Interviewer: What surface does this antibody Fv cover?

Designer: A patch of helices, strands and loops, rich in lysine and arginine, on the protein with UniProt accession Q6NML5. All structures and binding outcomes here are computed, not measured.

Interviewer: The target sequence is: MFSEVEMARDVAICAKHLNGQSPHQPILCRLLQDLIHEKACREHGFYLGITALKSIGNNKNNNIDNENNHQAKILTFPVSFTCRTFLPARGDILQGTVKKVLWNGAFIRSGPLRYAYLSLLKMPHYHYVHSPLSEDEKPHFQKDDLSKIAVGVVVRFQVLAVRFKERPHKRRNDYYVLATLEGNGSFGPISLTGSDEPYM

The starting binder is: VH: QVQLVQSGAEVKKPGASVKVSCKASGYTFTDYDINWVRQATGQGLEWMGMIDPDSGYTGYAQKFQGRVTMTRNTSISTAYMELSSLRSEDTAVYYCARDEYSTWDWEYYYGMDVWGQGTTVTVSS VL: QSVLTQPPSVSAAPGQKVTISCSGSSSNIGNKYVSWYQQLPGTAPKLLIYDNNKRPSGIPDRFSGSKSGTSATLGITGLQTGDEADYYCATWDDSLSGYYVFGGGTKLTVL

Predicted structure:
Amino acid sequence: MFSEVEMARDVAICAKHLNGQSPHQPILCRLLQDLIHEKACREHGFYLGITALKSIGNNKNNNIDNENNHQAKILTFPVSFTCRTFLPARGDILQGTVKKVLWNGAFIRSGPLRYAYLSLLKMPHYHYVHSPLSEDEKPHFQKDDLSKIAVGVVVRFQVLAVRFKERPHKRRNDYYVLATLEGNGSFGPISLTGSDEPYM
Amino acid sequence: QVQLVQSGAEVKKPGASVKVSCKASGYTFTDYDINWVRQATGQGLEWMGMIDPDSGYTGYAQKFQGRVTMTRNTSISTAYMELSSLRSEDTAVYYCARDEYSTWDWEYYYGMDVWGQGTTVTVSS
Amino acid sequence: QSVLTQPPSVSAAPGQKVTISCSGSSSNIGNKYVSWYQQLPGTAPKLLIYDNNKRPSGIPDRFSGSKSGTSATLGITGLQTGDEADYYCATWDDSLSGYYVFGGGTKLTVL
């Protein structure tokens, strides 16, 4: 679900990077890096972009670090902003590019969603094809002469399940999605590598 | 084949700067973080910091804040670590290493699975 | 100063079993996943164990890891002369900005 939501973050800036005349630009730049790195949150999904900057508050941390890095002092500013987001949900119809093919399924990337897994069990009438003796015949799934799922192919699929993956140690989150081609929604490849044939 | 190839050895005087490069190949560079780890002769491993090549986000160990800058050029799949105001104590082998992402194991963190060959930096007067 | 404490050295004969301990705190091992790295002389470190007890592809099952409370242990069975190396535990630490830390390292000698 696409949304526009109000959010707040504490933005940490090394004091030496504040030039005084326009402190908002370093703070905004770091906020963008923080959001792109974090990728997503549980409540709102993937961060697609900041739509408005609401406010930048005063530095929250004025304590002097006397150990041995005064020039590396970290200042923390509370920032309020609005953000465009995308929250994947069961039943969503998405398009993505196949990035990896295994004997039992394929991994698909759909915009910010890196981990959409399409099991062979969810590909009606497809079978795995691999010739280890030919570099021209890459591993793929084949239904008929015009329906091929291989690396680089764009696939239309439906979301079966969504899992939020939190990585607090790296300050990064992800969503994992299970995909299906089952049903009547015109699911399957919508472009063929080296072919102009439309999807069916 | 996934690999990280680092720039060659450097000899520097105290007070100078050094910039070590780390070129990635065999994988999508922006999908994995790059860490920098150093090791002085006869000493243990010391984590210096990381960069997310996709966003440019960096995190530095407190000991190196103010002296280290980590950057990348995504068009050539290369990460850089620059250390300024060099001292004799900075004489070490400097490694880059990528963090492995789990695509299937929901246990979430694989550690540093691929390492560069190391770059020897010698600081002598 | 490393916040992860390892014995400086251990030794055993070929074919025997050793364990290498790694002591930390609640800000690291107590609630974070532990990795172990092997460093053969003159080479870069190699990931040996991740997520406390999992092996990357290509690491033989005679290498094992475990965690209990604020301590982690690397176990090596069927010691070979080629296992003579330095071994490092590592994890994240939440204290004062929470970054990655290595233990001081343990030199394994195979006699």
């Amino acid at each position: 679900m696409f949304s526009e939501v109000e959010m707040a973050r504490d933005v940490a800036i090394c004091a030496k990077h504040l030039n005084g005349q326009s402190p908002h630009q370093p703070i905004l730049c770091r906020l963008l890096q923080d959001l792109i790195h974090e990728k997503a949150c549980r409540e709102h999904g993937f961060y697609l972009g900041i739509t408005a900057l609401k406010s930048i508050g005063n530095n929250k941390n004025n304590n002097i670090d006397n150990e041995n890095n005064h020039q590396a002092k970290i200042l923390t500013f509370p920032v309020s902003f609005t953000c465009r987001t995308f929250l994947p949900a069961r039943g969503d119809i998405l398009q993505g590019t196949v990035k990896k093919v295994l004997w039992n399924g394929a991994f698909i990337r759909s915009g910010p969603l890196r981990y959409a897994y399409l099991s062979l069990l969810k590909m009606p009438h497809y079978h795995y094809v691999h010739s280890p003796l030919s570099e021209d015949e890459k591993p793929h799934f084949q239904k008929d002469d015009l329906s091929k799922i291989a690396v680089g192919v764009v696939v239309r699929f439906q979301v079966l399940a969504v899992r939020f993956k939190e990585r607090p140690h790296k300050r990064r989150n992800d969503y994992y999605v299970l995909a299906t081609l089952e049903g009547n929604g015109s699911f399957g490849p919508i472009s063929l590598t080296g072919s102009d044939e439309p999807y069916m | 084949q996934v690999q990280l190839v680092q720039s060659g050895a450097e000899v520097k005087k105290p007070g100078a700067s050094v910039k070590v490069s780390c070129k990635a190949s065999g994988y999508t560079f922006t999908d994995y973080d790059i860490n920098w780890v150093r090791q002085a002769t006869g000493q243990g491993l010391e984590w210096m910091g990381m960069i997310d090549p996709d966003s440019g986000y960096t995190g530095y160990a407190q000991k190196f804040q103010g002296r280290v800058t980590m950057t990348r050029n995504t068009s050539i799949s290369t990460a850089y670590m620059e250390l300024s105001s060099l001292r004799s104590e900075d004489t070490a082998v400097y490694y880059c290493a990528r963090d492995e992402y789990s695509t299937w194991d929901w246990e979430y963190y694989y550690g540093m699975d691929v390492w560069g060959q190391g770059t020897t930096v010698t600081v002598s007067s | 100063q490393s916040v992860l404490t390892q014995p400086p050295s251990v030794s055993a004969a070929p074919g025997q079993k050793v364990t290498i301990s790694c002591s930390g705190s609640s800000s690291n091992i107590g609630n974070k996943y532990v990795s172990w790295y092997q460093q053969l002389p003159g080479t870069a470190p190699k990931l040996l164990i991740y997520d406390n007890n999992k092996r990357p592809s290509g690491i033989p099952d005679r290498f094992s890891g475990s965690k209990s409370g604020t301590s982690a242990t690397l176990g090596i069975t069927g010691l070979q002369t080629g296992d003579e190396a330095d071994y490092y535990c590592a994890t994240w630490d939440d204290s004062l900005s929470g970054y990655y830390v290595f233990g001081g390292g343990t030199k394994l000698t195979v006699l």

Each chain is numbered sequentially. H: and L: mark the binder's heavy and light chains; target residues have no prefix. Where does H:Trp106Tyr/L:Trp92Thr stand against the start?

Designer: In CDR-H3, H:Trp106 rests on Tyr176; in CDR-L3, L:Trp92 meets His169 and Lys170. The mutant is predicted to be about level, so neither edit stays. The binder shifts, with tyrosine adding Arg163 and Lys165 while threonine keeps only His169. Gains may offset losses.

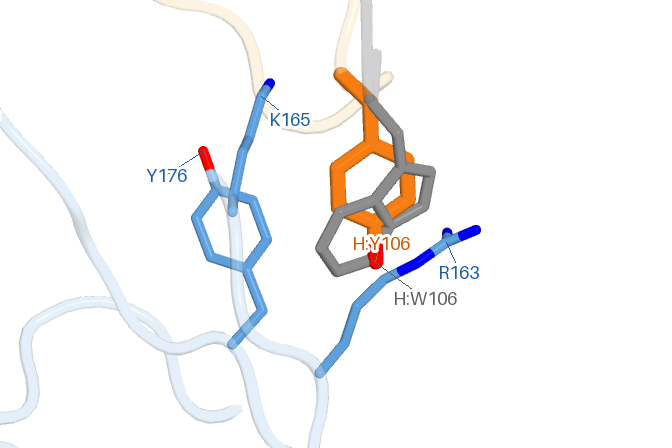
H:Trp106Tyr near Arg163, Lys165 and Tyr176, with the old side chain gray, the new one orange and target residues blue. Each close-up shows one of several predicted models, with close polar atoms joined by dashes; some don't hold up in repeat predictions, and the text doesn't count them.

Interviewer: Will the target be bound less tightly after H:Asp31Glu/H:Met50Gln?

Designer: H:Asp31 in CDR-H1 forms a salt bridge with Arg114, and H:Met50 in CDR-H2 grazes His37. Yes, predicted binding is weaker. No reliable pose emerges to explain why.

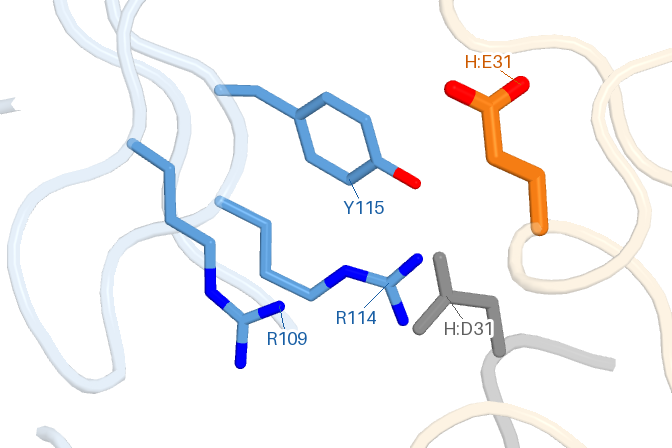
H:Asp31Glu near Arg109, Arg114 and Tyr115.

Interviewer: Does H:Met50Trp/H:Thr103Gly make a better or worse binder?

Designer: The methionine just reaches His37, as H:Thr103 in CDR-H3 does Tyr115. A better one, by prediction, and it becomes the parent sequence. Tryptophan lies against His37 and Lys170, while glycine skims Tyr115 and Tyr176. The broad ring plausibly fills spare room, though glycine's flexibility could also contribute.

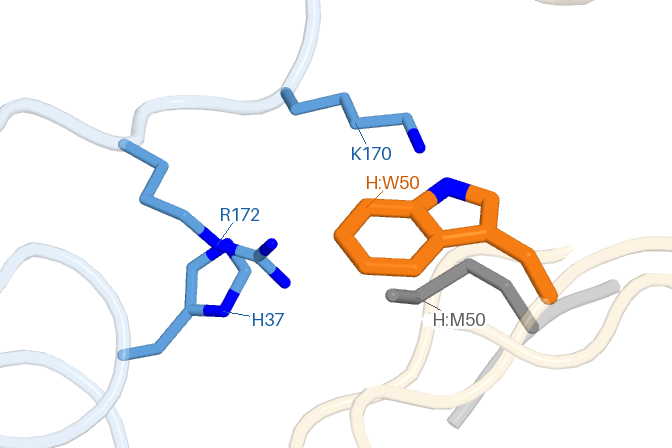
H:Met50Trp near His37, Lys170 and Arg172.

Interviewer: Evaluate H:Trp50Met/H:Ser55Tyr: better, worse or equivalent?

Designer: H:Trp50 touches His37 and Lys170; its CDR-H2 neighbour H:Ser55 touches Ile36 and His37. Far worse in the prediction, with no trustworthy pose. Tyrosine may crowd the helix, compounding the loss of tryptophan.

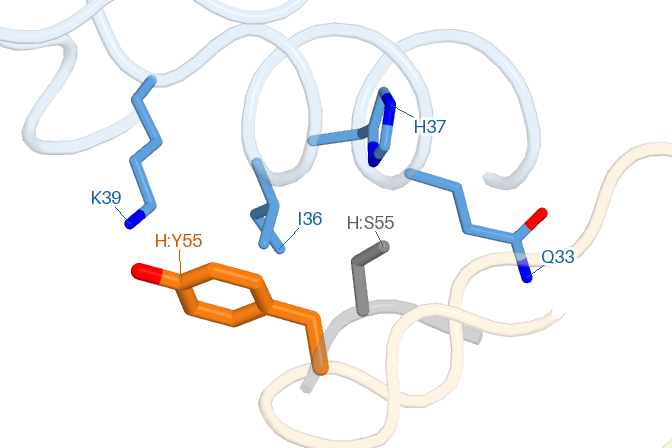
H:Ser55Tyr near Gln33, Ile36 and His37.

Interviewer: Where does H:Trp50Met/H:Asp105Asn stand against the parent sequence?

Designer: It replaces the same tryptophan, plus a CDR-H3 aspartate that brushes Tyr176. Its predicted binding falls far behind. With its placement uncertain, I cannot separate the lost ring from the lost charge.

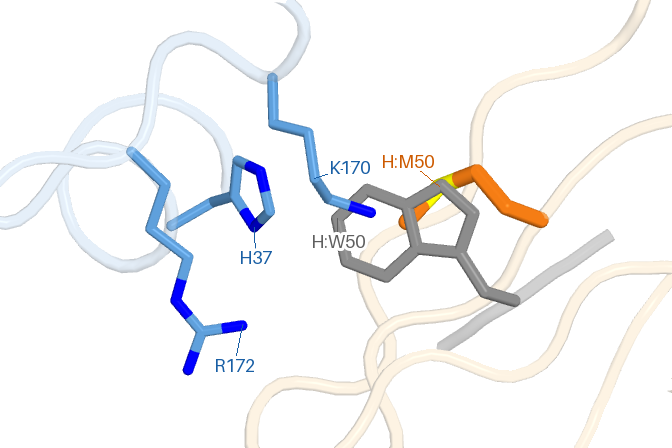
H:Trp50Met near His37, Lys170 and Arg172.

Interviewer: Will H:Trp50Met/H:Ser55Lys loosen binding?

Designer: Both outgoing residues lean on His37. Yes, much looser binding is expected, without a dependable pose. Lysine may suit this basic surface poorly, but the tryptophan is missing too.

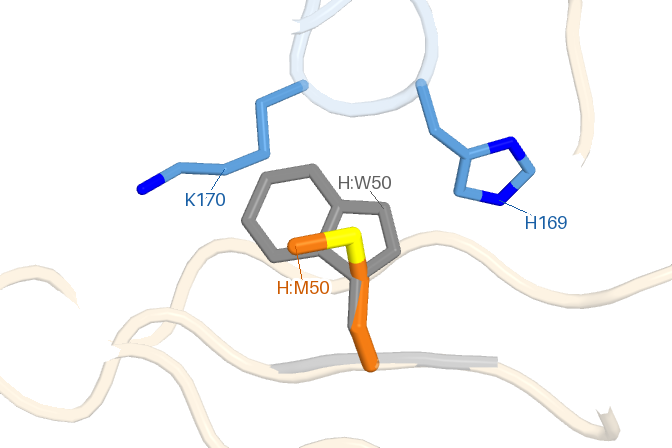
H:Trp50Met near His169 and Lys170, with the old binder overlaid on the new pose.

Interviewer: Does H:Tyr57Asn/H:Gly103Tyr help or hurt?

Designer: H:Tyr57 in CDR-H2 lies along the helical residues Arg30, Asp34 and His37; H:Gly103 lightly touches Tyr115 and Tyr176. It hurts predicted binding greatly and leaves the pose unresolved. Asparagine may cover too little helix, or the new tyrosine may crowd CDR-H3.

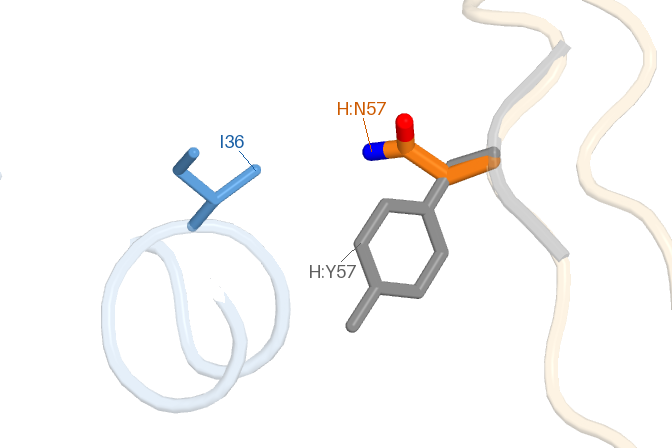
H:Tyr57Asn near Ile36, with the old binder overlaid on the new pose.

Interviewer: How do you rate H:Asp33His/H:Trp50Met?

Designer: H:Asp33 in CDR-H1 pairs with Lys170 and Arg172, and the tryptophan also contacts Lys170. The computed result is far worse, with no convincing pose. Removing two partners of one lysine is plausibly costly. The parent sequence still carries just H:Met50Trp/H:Thr103Gly.

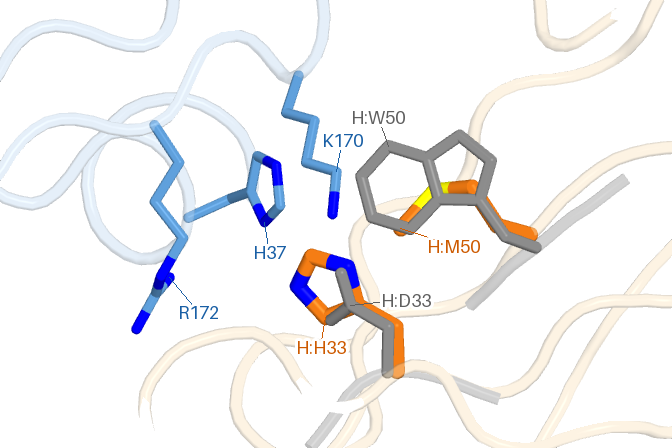
H:Asp33His/H:Trp50Met near His37, Lys170 and Arg172.

Interviewer: Where does H:Asp52Asn/L:Lys32Asn place?

Designer: H:Asp52 in CDR-H2 hydrogen-bonds to His37 and forms a salt bridge with Arg172; L:Lys32 in CDR-L1 hardly reaches His169. This mutant is predicted to be ahead and becomes the parent sequence. H:Asn52 sits against His37 and Arg172, and L:Asn32 hydrogen-bonds to His169. Salt bridges rearrange: H:Asp54 gains Arg114 and Arg172, which H:Asp31 and H:Asp33 respectively lose. That exchange, the new hydrogen bond, or shedding a positive charge near a basic loop could explain the gain.

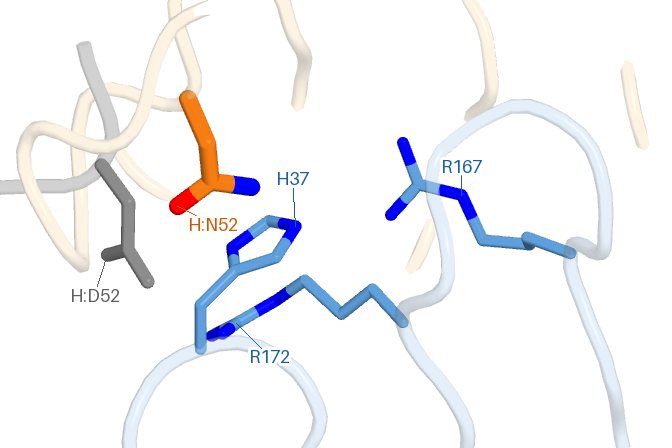
H:Asp52Asn near His37, Arg167 and Arg172.

Interviewer: Is the target held less tightly after L:Trp92Ser?

Designer: That tryptophan covers His169 and Lys170. Yes, far less tightly in the prediction, and no pose is reliable. Serine probably offers too little surface. Threonine is tolerated in the first mutant, perhaps through its extra methyl group, its companion edit or the different background.

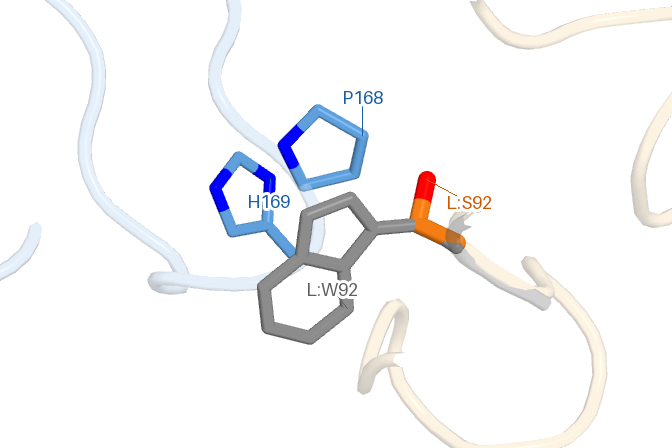
L:Trp92Ser near Pro168 and His169, with the old binder overlaid on the new pose.

Interviewer: Does H:Trp104His give a better or worse binder?

Designer: This CDR-H3 tryptophan rests on Phe107 and Tyr115. A worse one, as modelled. Histidine keeps only Phe107, the binder shifts, and H:Glu100 loses its salt bridge with Lys170. The smaller, more polar ring may match this aromatic patch poorly.

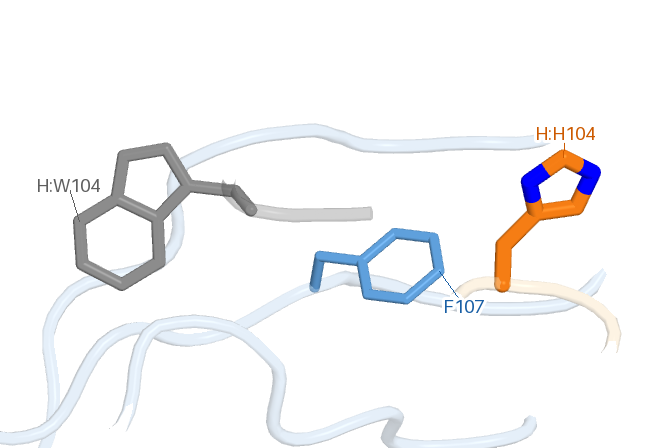
H:Trp104His near Phe107, with the old binder overlaid on the new pose.

Interviewer: And H:Trp104Val: better, worse or equivalent?

Designer: Starting again from tryptophan on Phe107 and Tyr115, predicted binding is worse. Valine touches both, yet the pose moves and H:Glu100 again loses Lys170. A short, branched side chain may not hold the loop as a large ring does.

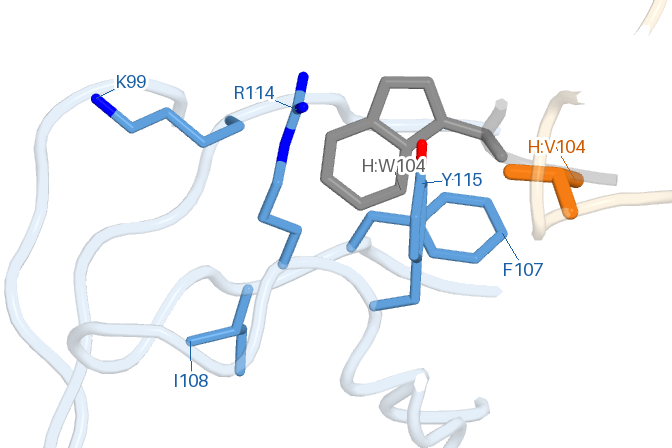
H:Trp104Val near Lys99, Phe107 and Tyr115.

Interviewer: How does H:Asn52Asp/H:Tyr57His compare with the parent sequence?

Designer: H:Asn52 contacts His37 and Arg172. H:Tyr57 here hydrogen-bonds to Arg30 and Asp34 and also touches Gln33 and His37. The mutant is predicted to trail far behind. In a shifted pose, aspartate regains its Arg172 salt bridge, but histidine retains only His37. Lost helix coverage is a likely cause, although neither edit is isolated.

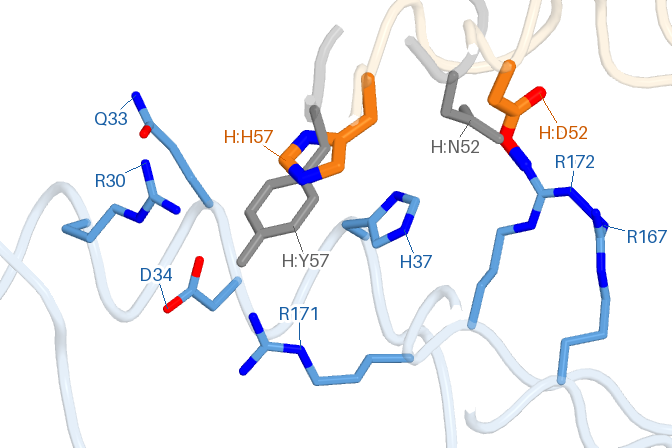
H:Asn52Asp/H:Tyr57His near Arg30, Asp34, His37 and Arg172.

Interviewer: Will binding weaken after H:Trp104Tyr?

Designer: The outgoing tryptophan lies on Phe107 and Tyr115. No, binding is predicted to tighten, and the edit is kept. Tyrosine preserves both contacts and adds Lys100. It seems to supply aromatic surface that histidine and valine cannot match, with a polar tip suited to a neighbouring lysine.

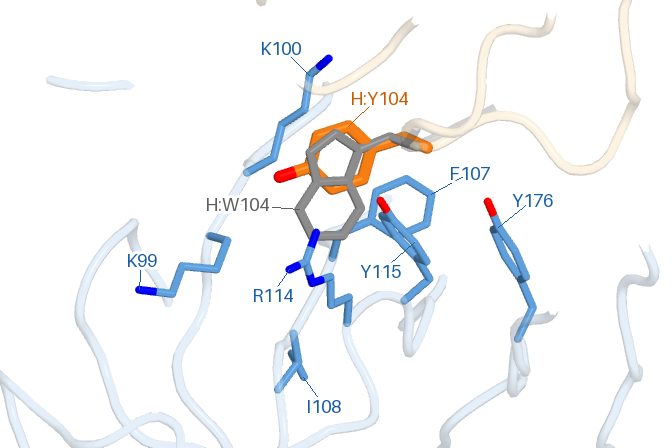
H:Trp104Tyr near Lys100, Phe107 and Tyr115.

Interviewer: Which design ranks highest overall?

Designer: The one carrying H:Met50Trp/H:Asp52Asn/H:Thr103Gly/H:Trp104Tyr/L:Lys32Asn, which has a confidently modelled interface and far better predicted binding than the start. Its sequence is: VH: QVQLVQSGAEVKKPGASVKVSCKASGYTFTDYDINWVRQATGQGLEWMGWINPDSGYTGYAQKFQGRVTMTRNTSISTAYMELSSLRSEDTAVYYCARDEYSGYDWEYYYGMDVWGQGTTVTVSS VL: QSVLTQPPSVSAAPGQKVTISCSGSSSNIGNNYVSWYQQLPGTAPKLLIYDNNKRPSGIPDRFSGSKSGTSATLGITGLQTGDEADYYCATWDDSLSGYYVFGGGTKLTVL

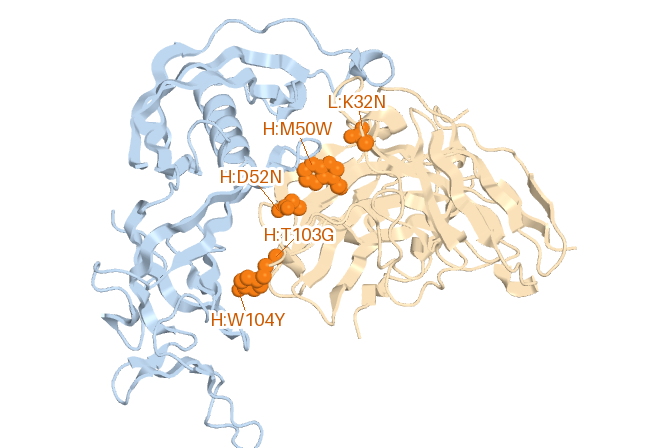
The final complex, with the target pale blue, the binder pale orange and side chains that differ from the start as orange spheres.

Interviewer: So what does this target want from a binder?

Designer: The predictions favor aromatic contacts surrounded by acidic ones. H:Trp50 and L:Trp92 both meet Lys170, H:Tyr57 spans the helix from Arg30 to His37, and H:Trp106 and H:Tyr108 cover the strands around Lys165. H:Asp33, H:Asp99 and H:Glu100 pair with Lys170, and H:Asp54 with Arg114 and Arg172. Single edits give the clearest evidence, favoring tyrosine at H:104 and tryptophan over serine at L:92.

Paired edits more tentatively favor tryptophan at H:50, glycine at H:103, and neutral asparagines at H:52 and L:32, so extra negative charge is not automatically better. The predictions argue against histidine or valine at H:104 and, less directly, against bulky residues at H:55 or giving up H:Trp50 or H:Tyr57.